Engineer: The target is a rhamnan synthesis F family protein from Brachyspira.

Target sequence: MKRLAIFAGYDKDNIIDDYVVYYIKELKKVADIVYVCNCNMLESELDKISSYCIHIINGRHGEYDFGSYKRGFIYVRNNKIIFDYDYLLLCNDSNFGPFIPFENMF

Starting nanobody, numbered sequentially along the chain: QVQLVESGGGLVQAGGSLRLSCAASGAASIVKTTTWFRQAPGKEREFVAAVFNALGLTTYLPSVKGRFTISRDNAKNTVYLQMSSLKPEDTAVYYCGGLNDLVISRRDDYDYWGQGTQVTVSS

Analyst: All structures and effects on binding here are computed predictions, with nothing measured.

Engineer: The first trial is T33V, in the binder's CDR1. T33 has no stable contact with the target. What happens?

Analyst: The variant is predicted to bind much worse. Valine makes no stable contact either. Elsewhere some packing is gained, but binder K65 approaches target R77, pairing positive charges. These shifts don't clearly explain so large a loss.

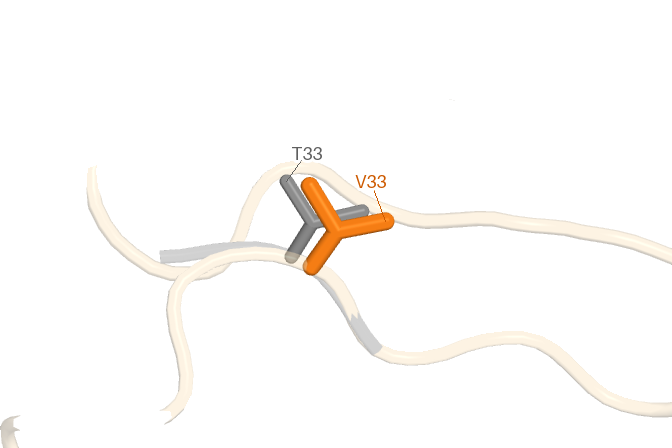
T33V, with the old side chain gray and the new one orange; target residues, blue in close-ups, are too distant to appear here. The close-ups each come from a single predicted structure, whose polar contacts are dashed; only those that persist from model to model count as bonds in the text.

Engineer: What about F52I in CDR2? That phenylalanine rests against target F73, L88 and L90.

Analyst: Predicted binding is much weaker. Isoleucine only grazes L90, although binder I104 gains packing against target L88. The shorter, branched side chain probably cannot span the hydrophobic patch that the ring covers.

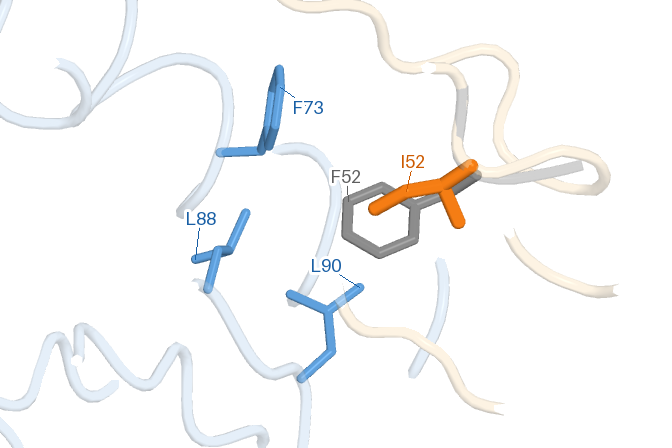
F52I, with target F73, L88 and L90.

Engineer: Y110Q changes a CDR3 tyrosine that has no lasting contact with the target. How does it fare?

Analyst: The calculation favors it, so Y110Q enters the working design. Glutamine also stays off the target. Binder R107 gains packing against target D86 and Y87, while binder F52 loses target F73. The benefit may come indirectly, through how CDR3 settles.

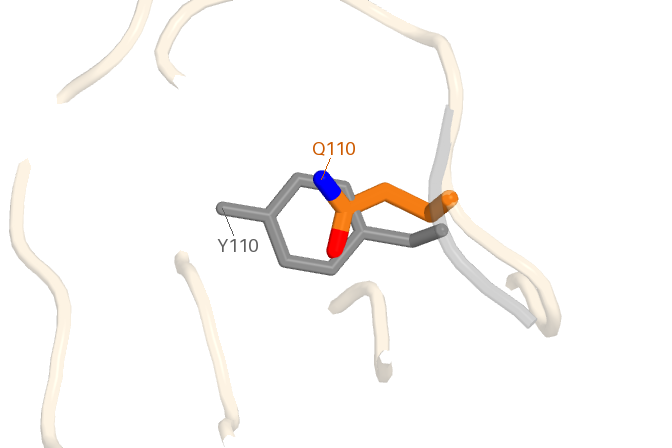
Y110Q, with no target residue near enough to draw.

Engineer: Next is L102G in CDR3. This leucine lies against target L90, and their backbones share a hydrogen bond.

Analyst: It is strongly disfavored by the calculation, and no reliable bound arrangement emerges. Glycine removes the hydrophobic side chain and makes the backbone more flexible, which could undermine both the packing and the pairing with the target's strand.

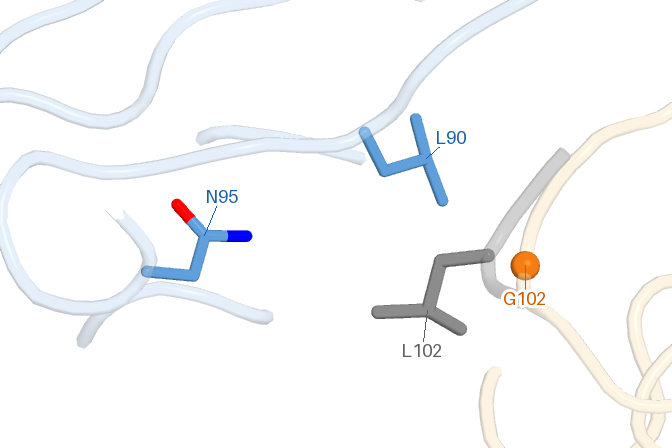
L102G, with target L90 and N95.

Engineer: And F52L? In the working design, F52 touches target L88 and L90.

Analyst: This variant is predicted to bind worse. Leucine touches F73 and L90 but misses L88. Binder I104 picks up packing against L88, and binder T58 gains a backbone hydrogen bond to target R77. Leucine keeps the hydrophobic character, but a flat ring probably fills this space better.

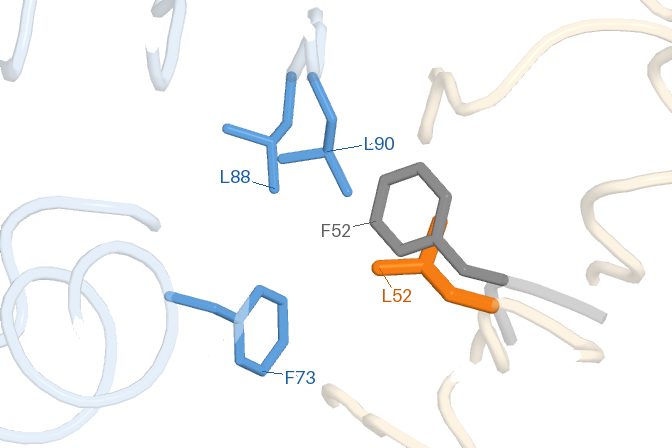
F52L, with target F73, L88 and L90.

Engineer: L57R replaces a CDR2 leucine that sits against Y69, K70 and F73 on a target helix. What follows?

Analyst: Predicted binding is far weaker, and the binder cannot be placed with confidence. Arginine brings a positive charge to a largely hydrophobic contact beside target K70, so charge burial and repulsion are both plausible causes.

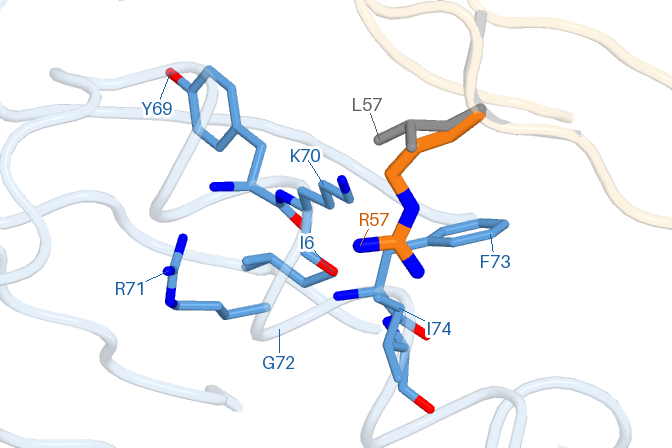
L57R laid onto the earlier design's pose, with target residues including Y69, K70, R71 and F73.

Engineer: How about S105M in CDR3, where serine touches target Y87?

Analyst: The calculation strongly disfavors it. Methionine still touches Y87, but binder R107 and D109 lose their packing against that tyrosine, and D109 loses its hydrogen bond to it. The longer side chain may crowd out its neighbors.

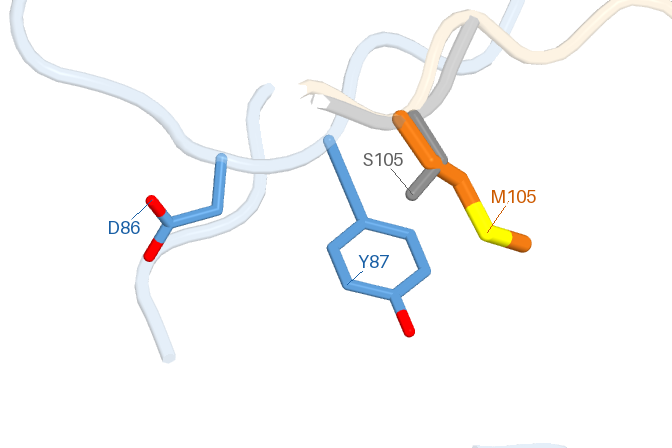
S105M, with target D86 and Y87.

Engineer: This trial pairs T59G in CDR2 with I104V in CDR3. T59 contacts target I82, and I104 shares a backbone hydrogen bond with target L88.

Analyst: The pair is predicted to bind much worse, with no dependable model of the complex. Both changes trim side chains at the interface and may loosen the fit, but their effects can't be separated.

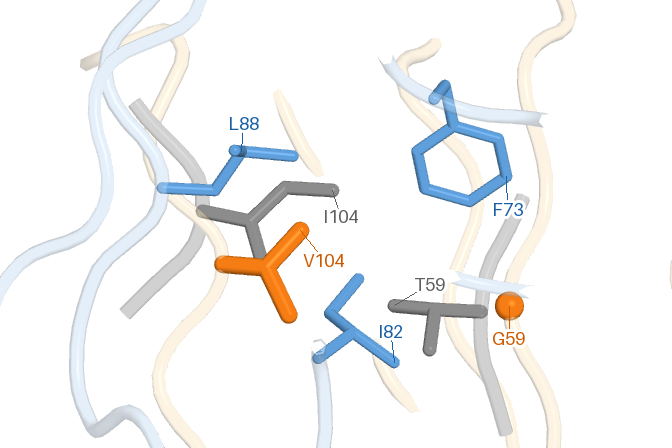
T59G and I104V, with target F73, I82 and L88.

Engineer: What does L55T do? That CDR2 leucine leans on target F66.

Analyst: Predicted binding is weaker. Threonine still reaches F66, and binder V103 gains contact with target Y87. A smaller, more polar side chain probably covers the aromatic ring of F66 less well.

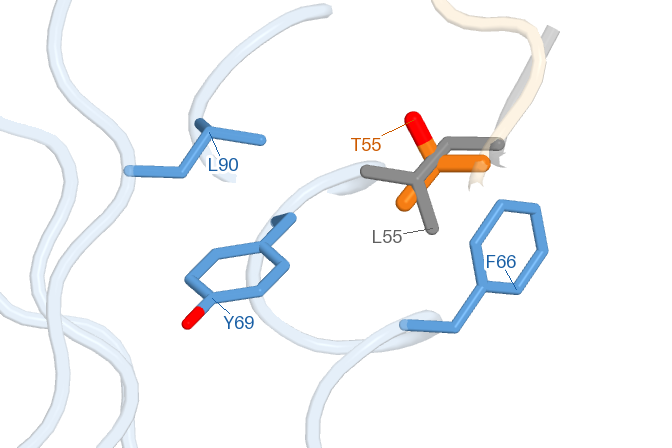
L55T, with target F66, Y69 and L90.

Engineer: Now V31I in CDR1 comes with L99K in CDR3. Neither original residue has a persistent target contact.

Analyst: Predicted binding is about the same, and the pair is not carried forward. Neither new residue engages the target, which fits the lack of effect.

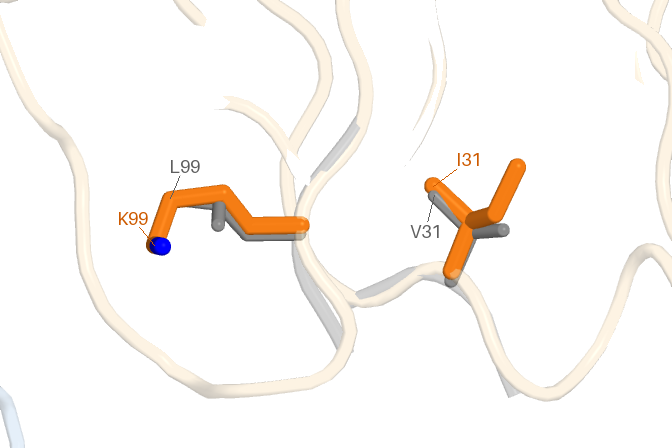
V31I and L99K, with no target residue near enough to draw.

Engineer: What about F52L together with S105V? F52 touches target L88 and L90, and S105 touches target Y87.

Analyst: The combination is strongly disfavored by the calculation, and its placement on the target is uncertain. F52L alone costs less, so S105V appears to add harm, at least in this pairing. As with methionine, something bulkier and less polar than serine may fit poorly beside Y87.

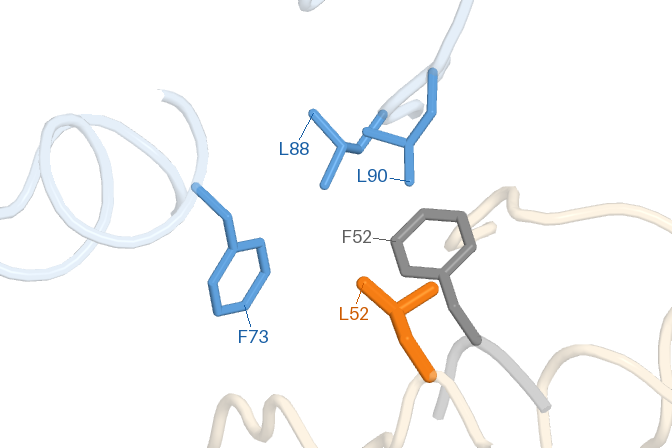
F52L, with target F73, L88 and L90.

Engineer: L57K puts lysine in place of the leucine that meets target Y69, K70 and F73. What is the result?

Analyst: It is predicted to bind far worse, and no trustworthy pose results. Lysine and arginine fare alike here, which supports the inference that a long, positive side chain is unsuited to this helix face near K70.

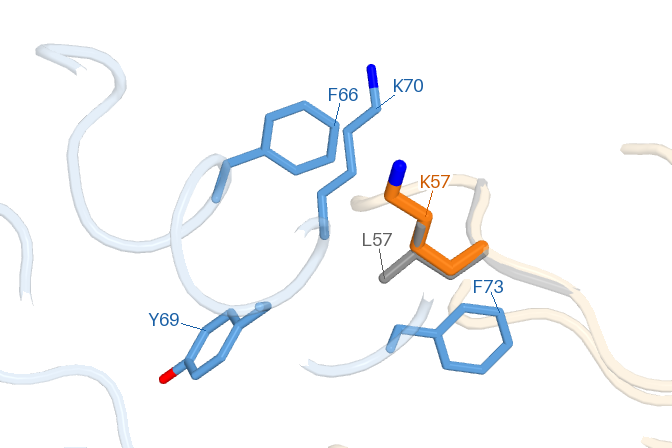
L57K laid onto the earlier design's pose, with target F66, Y69, K70 and F73.

Engineer: Next, F52L comes with T58Y, also in CDR2. F52 lies against target L88 and L90, while T58 only brushes target F73.

Analyst: Predicted binding is much weaker. Binder L52 touches F73 and L90, Y58 makes a backbone hydrogen bond to target R77, and I104 gains packing against L88. F52L alone gives the same contacts with a smaller loss, so the tyrosine seems to add a cost that the contacts don't explain.

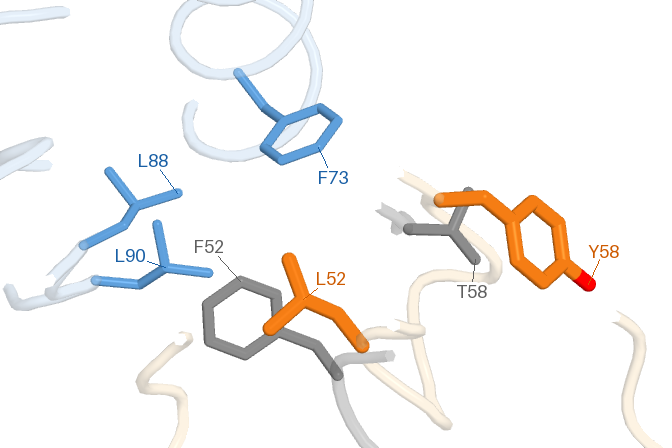
F52L and T58Y, with target F73, L88 and L90.

Engineer: How do D101A and R106F fare together in CDR3? D101 touches target F96. R106 hydrogen-bonds to the backbone of target Y85, and meets target D86 through packing and a backbone hydrogen bond.

Analyst: The pair is predicted to bind better, and both join Y110Q in the working design. A101 has no stable target contact. F106 gives up the Y85 bond, keeps the backbone bond to D86 and nestles among target I82, F83, D86 and Y87. Binder F47, F52 and V103 gain contacts with target F83, F73 and Y87, respectively. Burying a ring in this mostly hydrophobic patch is a plausible reason, but neither change is tried alone, so the credit stays with the pair.

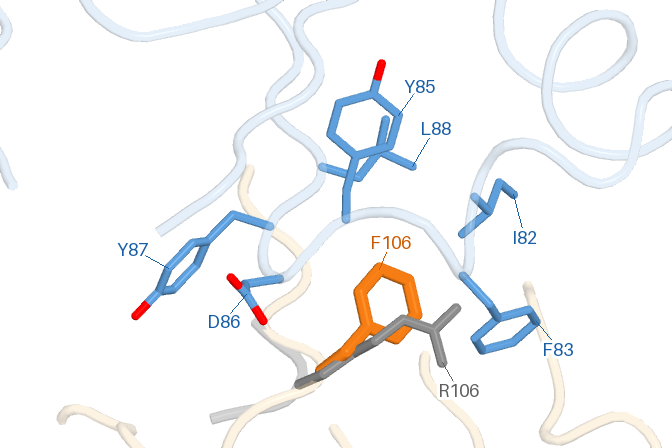
R106F, with target I82, F83, Y85, D86, Y87 and L88.

Engineer: L55N swaps the leucine beside target F66 for asparagine. What happens?

Analyst: The calculation disfavors it. Asparagine still touches F66, and binder T59 gains target F83, but binder V103 loses target L89 and binder K65 nears the like-charged target R77. Taken with L55T, this suggests that F66 prefers a nonpolar partner.

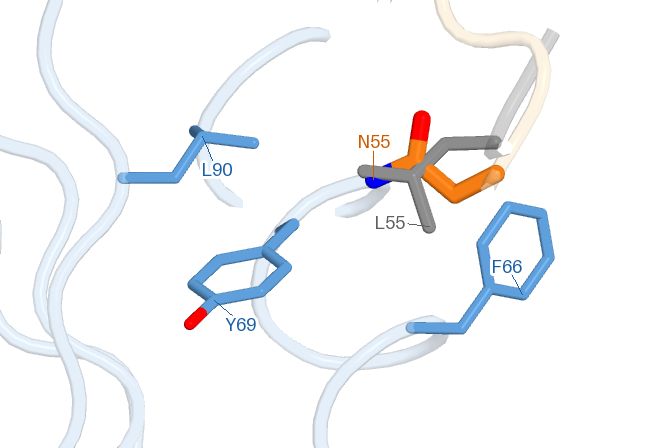
L55N, with target F66, Y69 and L90.

Engineer: And S29F in CDR1? The serine makes no consistent contact with the target.

Analyst: Predicted binding is essentially unchanged, so the working design keeps serine. Phenylalanine finds no steady partner either, presumably because this position lies away from the interface.

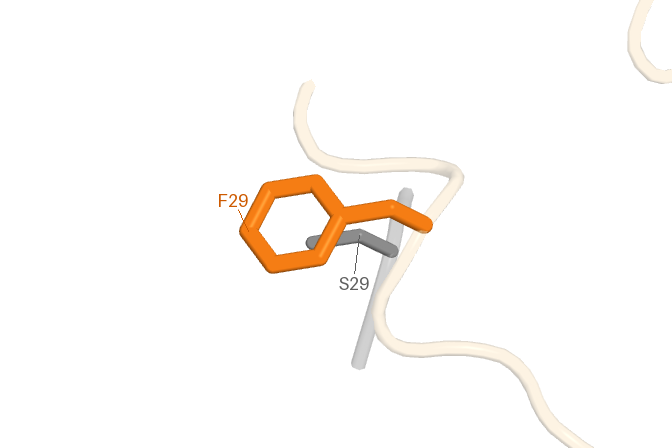
S29F, with no target residue near enough to draw.

Engineer: What about L102V? The leucine has both side-chain packing and a backbone hydrogen bond with target L90.

Analyst: That variant is predicted to bind much worse. Valine keeps the packing but loses the hydrogen bond. Binder F52 also loses target F73, and binder K65 approaches target R77. With glycine disfavored too, leucine's length and shape may be what holds this backbone against the target's strand.

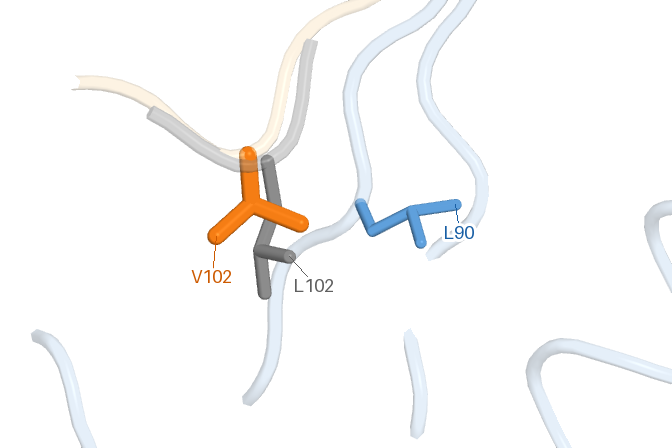
L102V, with target L90.

Engineer: This trial combines F52Y and L102F. F52 touches target F73, L88 and L90, and L102 has its packing and backbone bond with L90.

Analyst: Predicted binding is weaker. Y52 hydrogen-bonds to the backbone of L88 but keeps only the L90 packing. F102 retains the backbone bond and loses its packing, and binder I104 no longer packs against L88. The new hydrogen bond probably doesn't repay the lost hydrophobic contact, though neither change can be blamed alone.

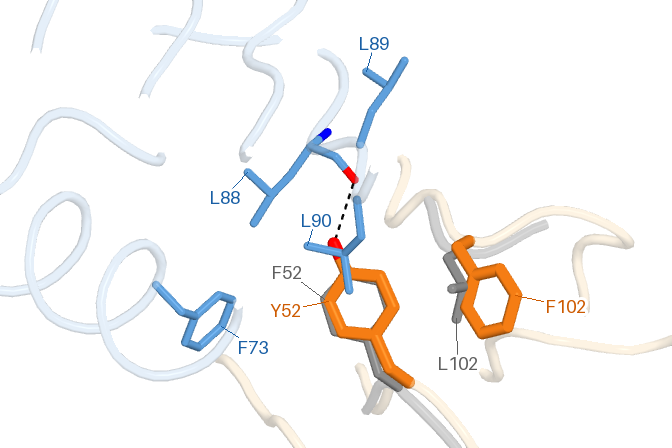
F52Y and L102F, with target F73, L88, L89 and L90.

Engineer: Which design comes out best overall?

Analyst: The one carrying D101A, R106F and Y110Q. It is predicted to bind better than the starting nanobody, and its interface is modelled with confidence.

Final sequence: QVQLVESGGGLVQAGGSLRLSCAASGAASIVKTTTWFRQAPGKEREFVAAVFNALGLTTYLPSVKGRFTISRDNAKNTVYLQMSSLKPEDTAVYYCGGLNALVISFRDDQDYWGQGTQVTVSS

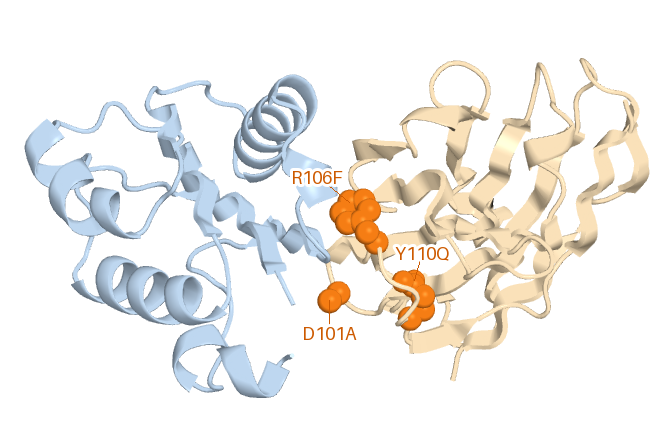
The whole final complex, with the target pale blue, the binder pale orange and the side chains that differ from the start as orange spheres.

Engineer: So what does this target want from a binder?

Analyst: The predictions favor a CDR3 that pairs with the target's backbone, with binder positions 102, 104 and 106 hydrogen-bonded to target L90, L88 and D86. Hydrophobic side chains line that pairing: L102, V103, I104 and F106, the last favored together with A101. A small serine at 105 seems to leave room for binder D109 to reach target Y87, while binder R107 forms a salt bridge with target D86.

In CDR2, they favor phenylalanine at 52, bridging target F73, L88 and L90, and leucines at 55 and 57 against the helical surface from target F66 to F73. Binder framework residues F47 and P62 cover target F83.

The calculation disfavors positive charge at 57, small polar residues at 55, aliphatic replacements at 52, shorter side chains at 102 and added bulk at 105. Positions without target contacts also need care: the changes at 29, 31 and 99 leave predicted binding about level, but glutamine is favored at 110, and valine in place of T33 is strongly disfavored.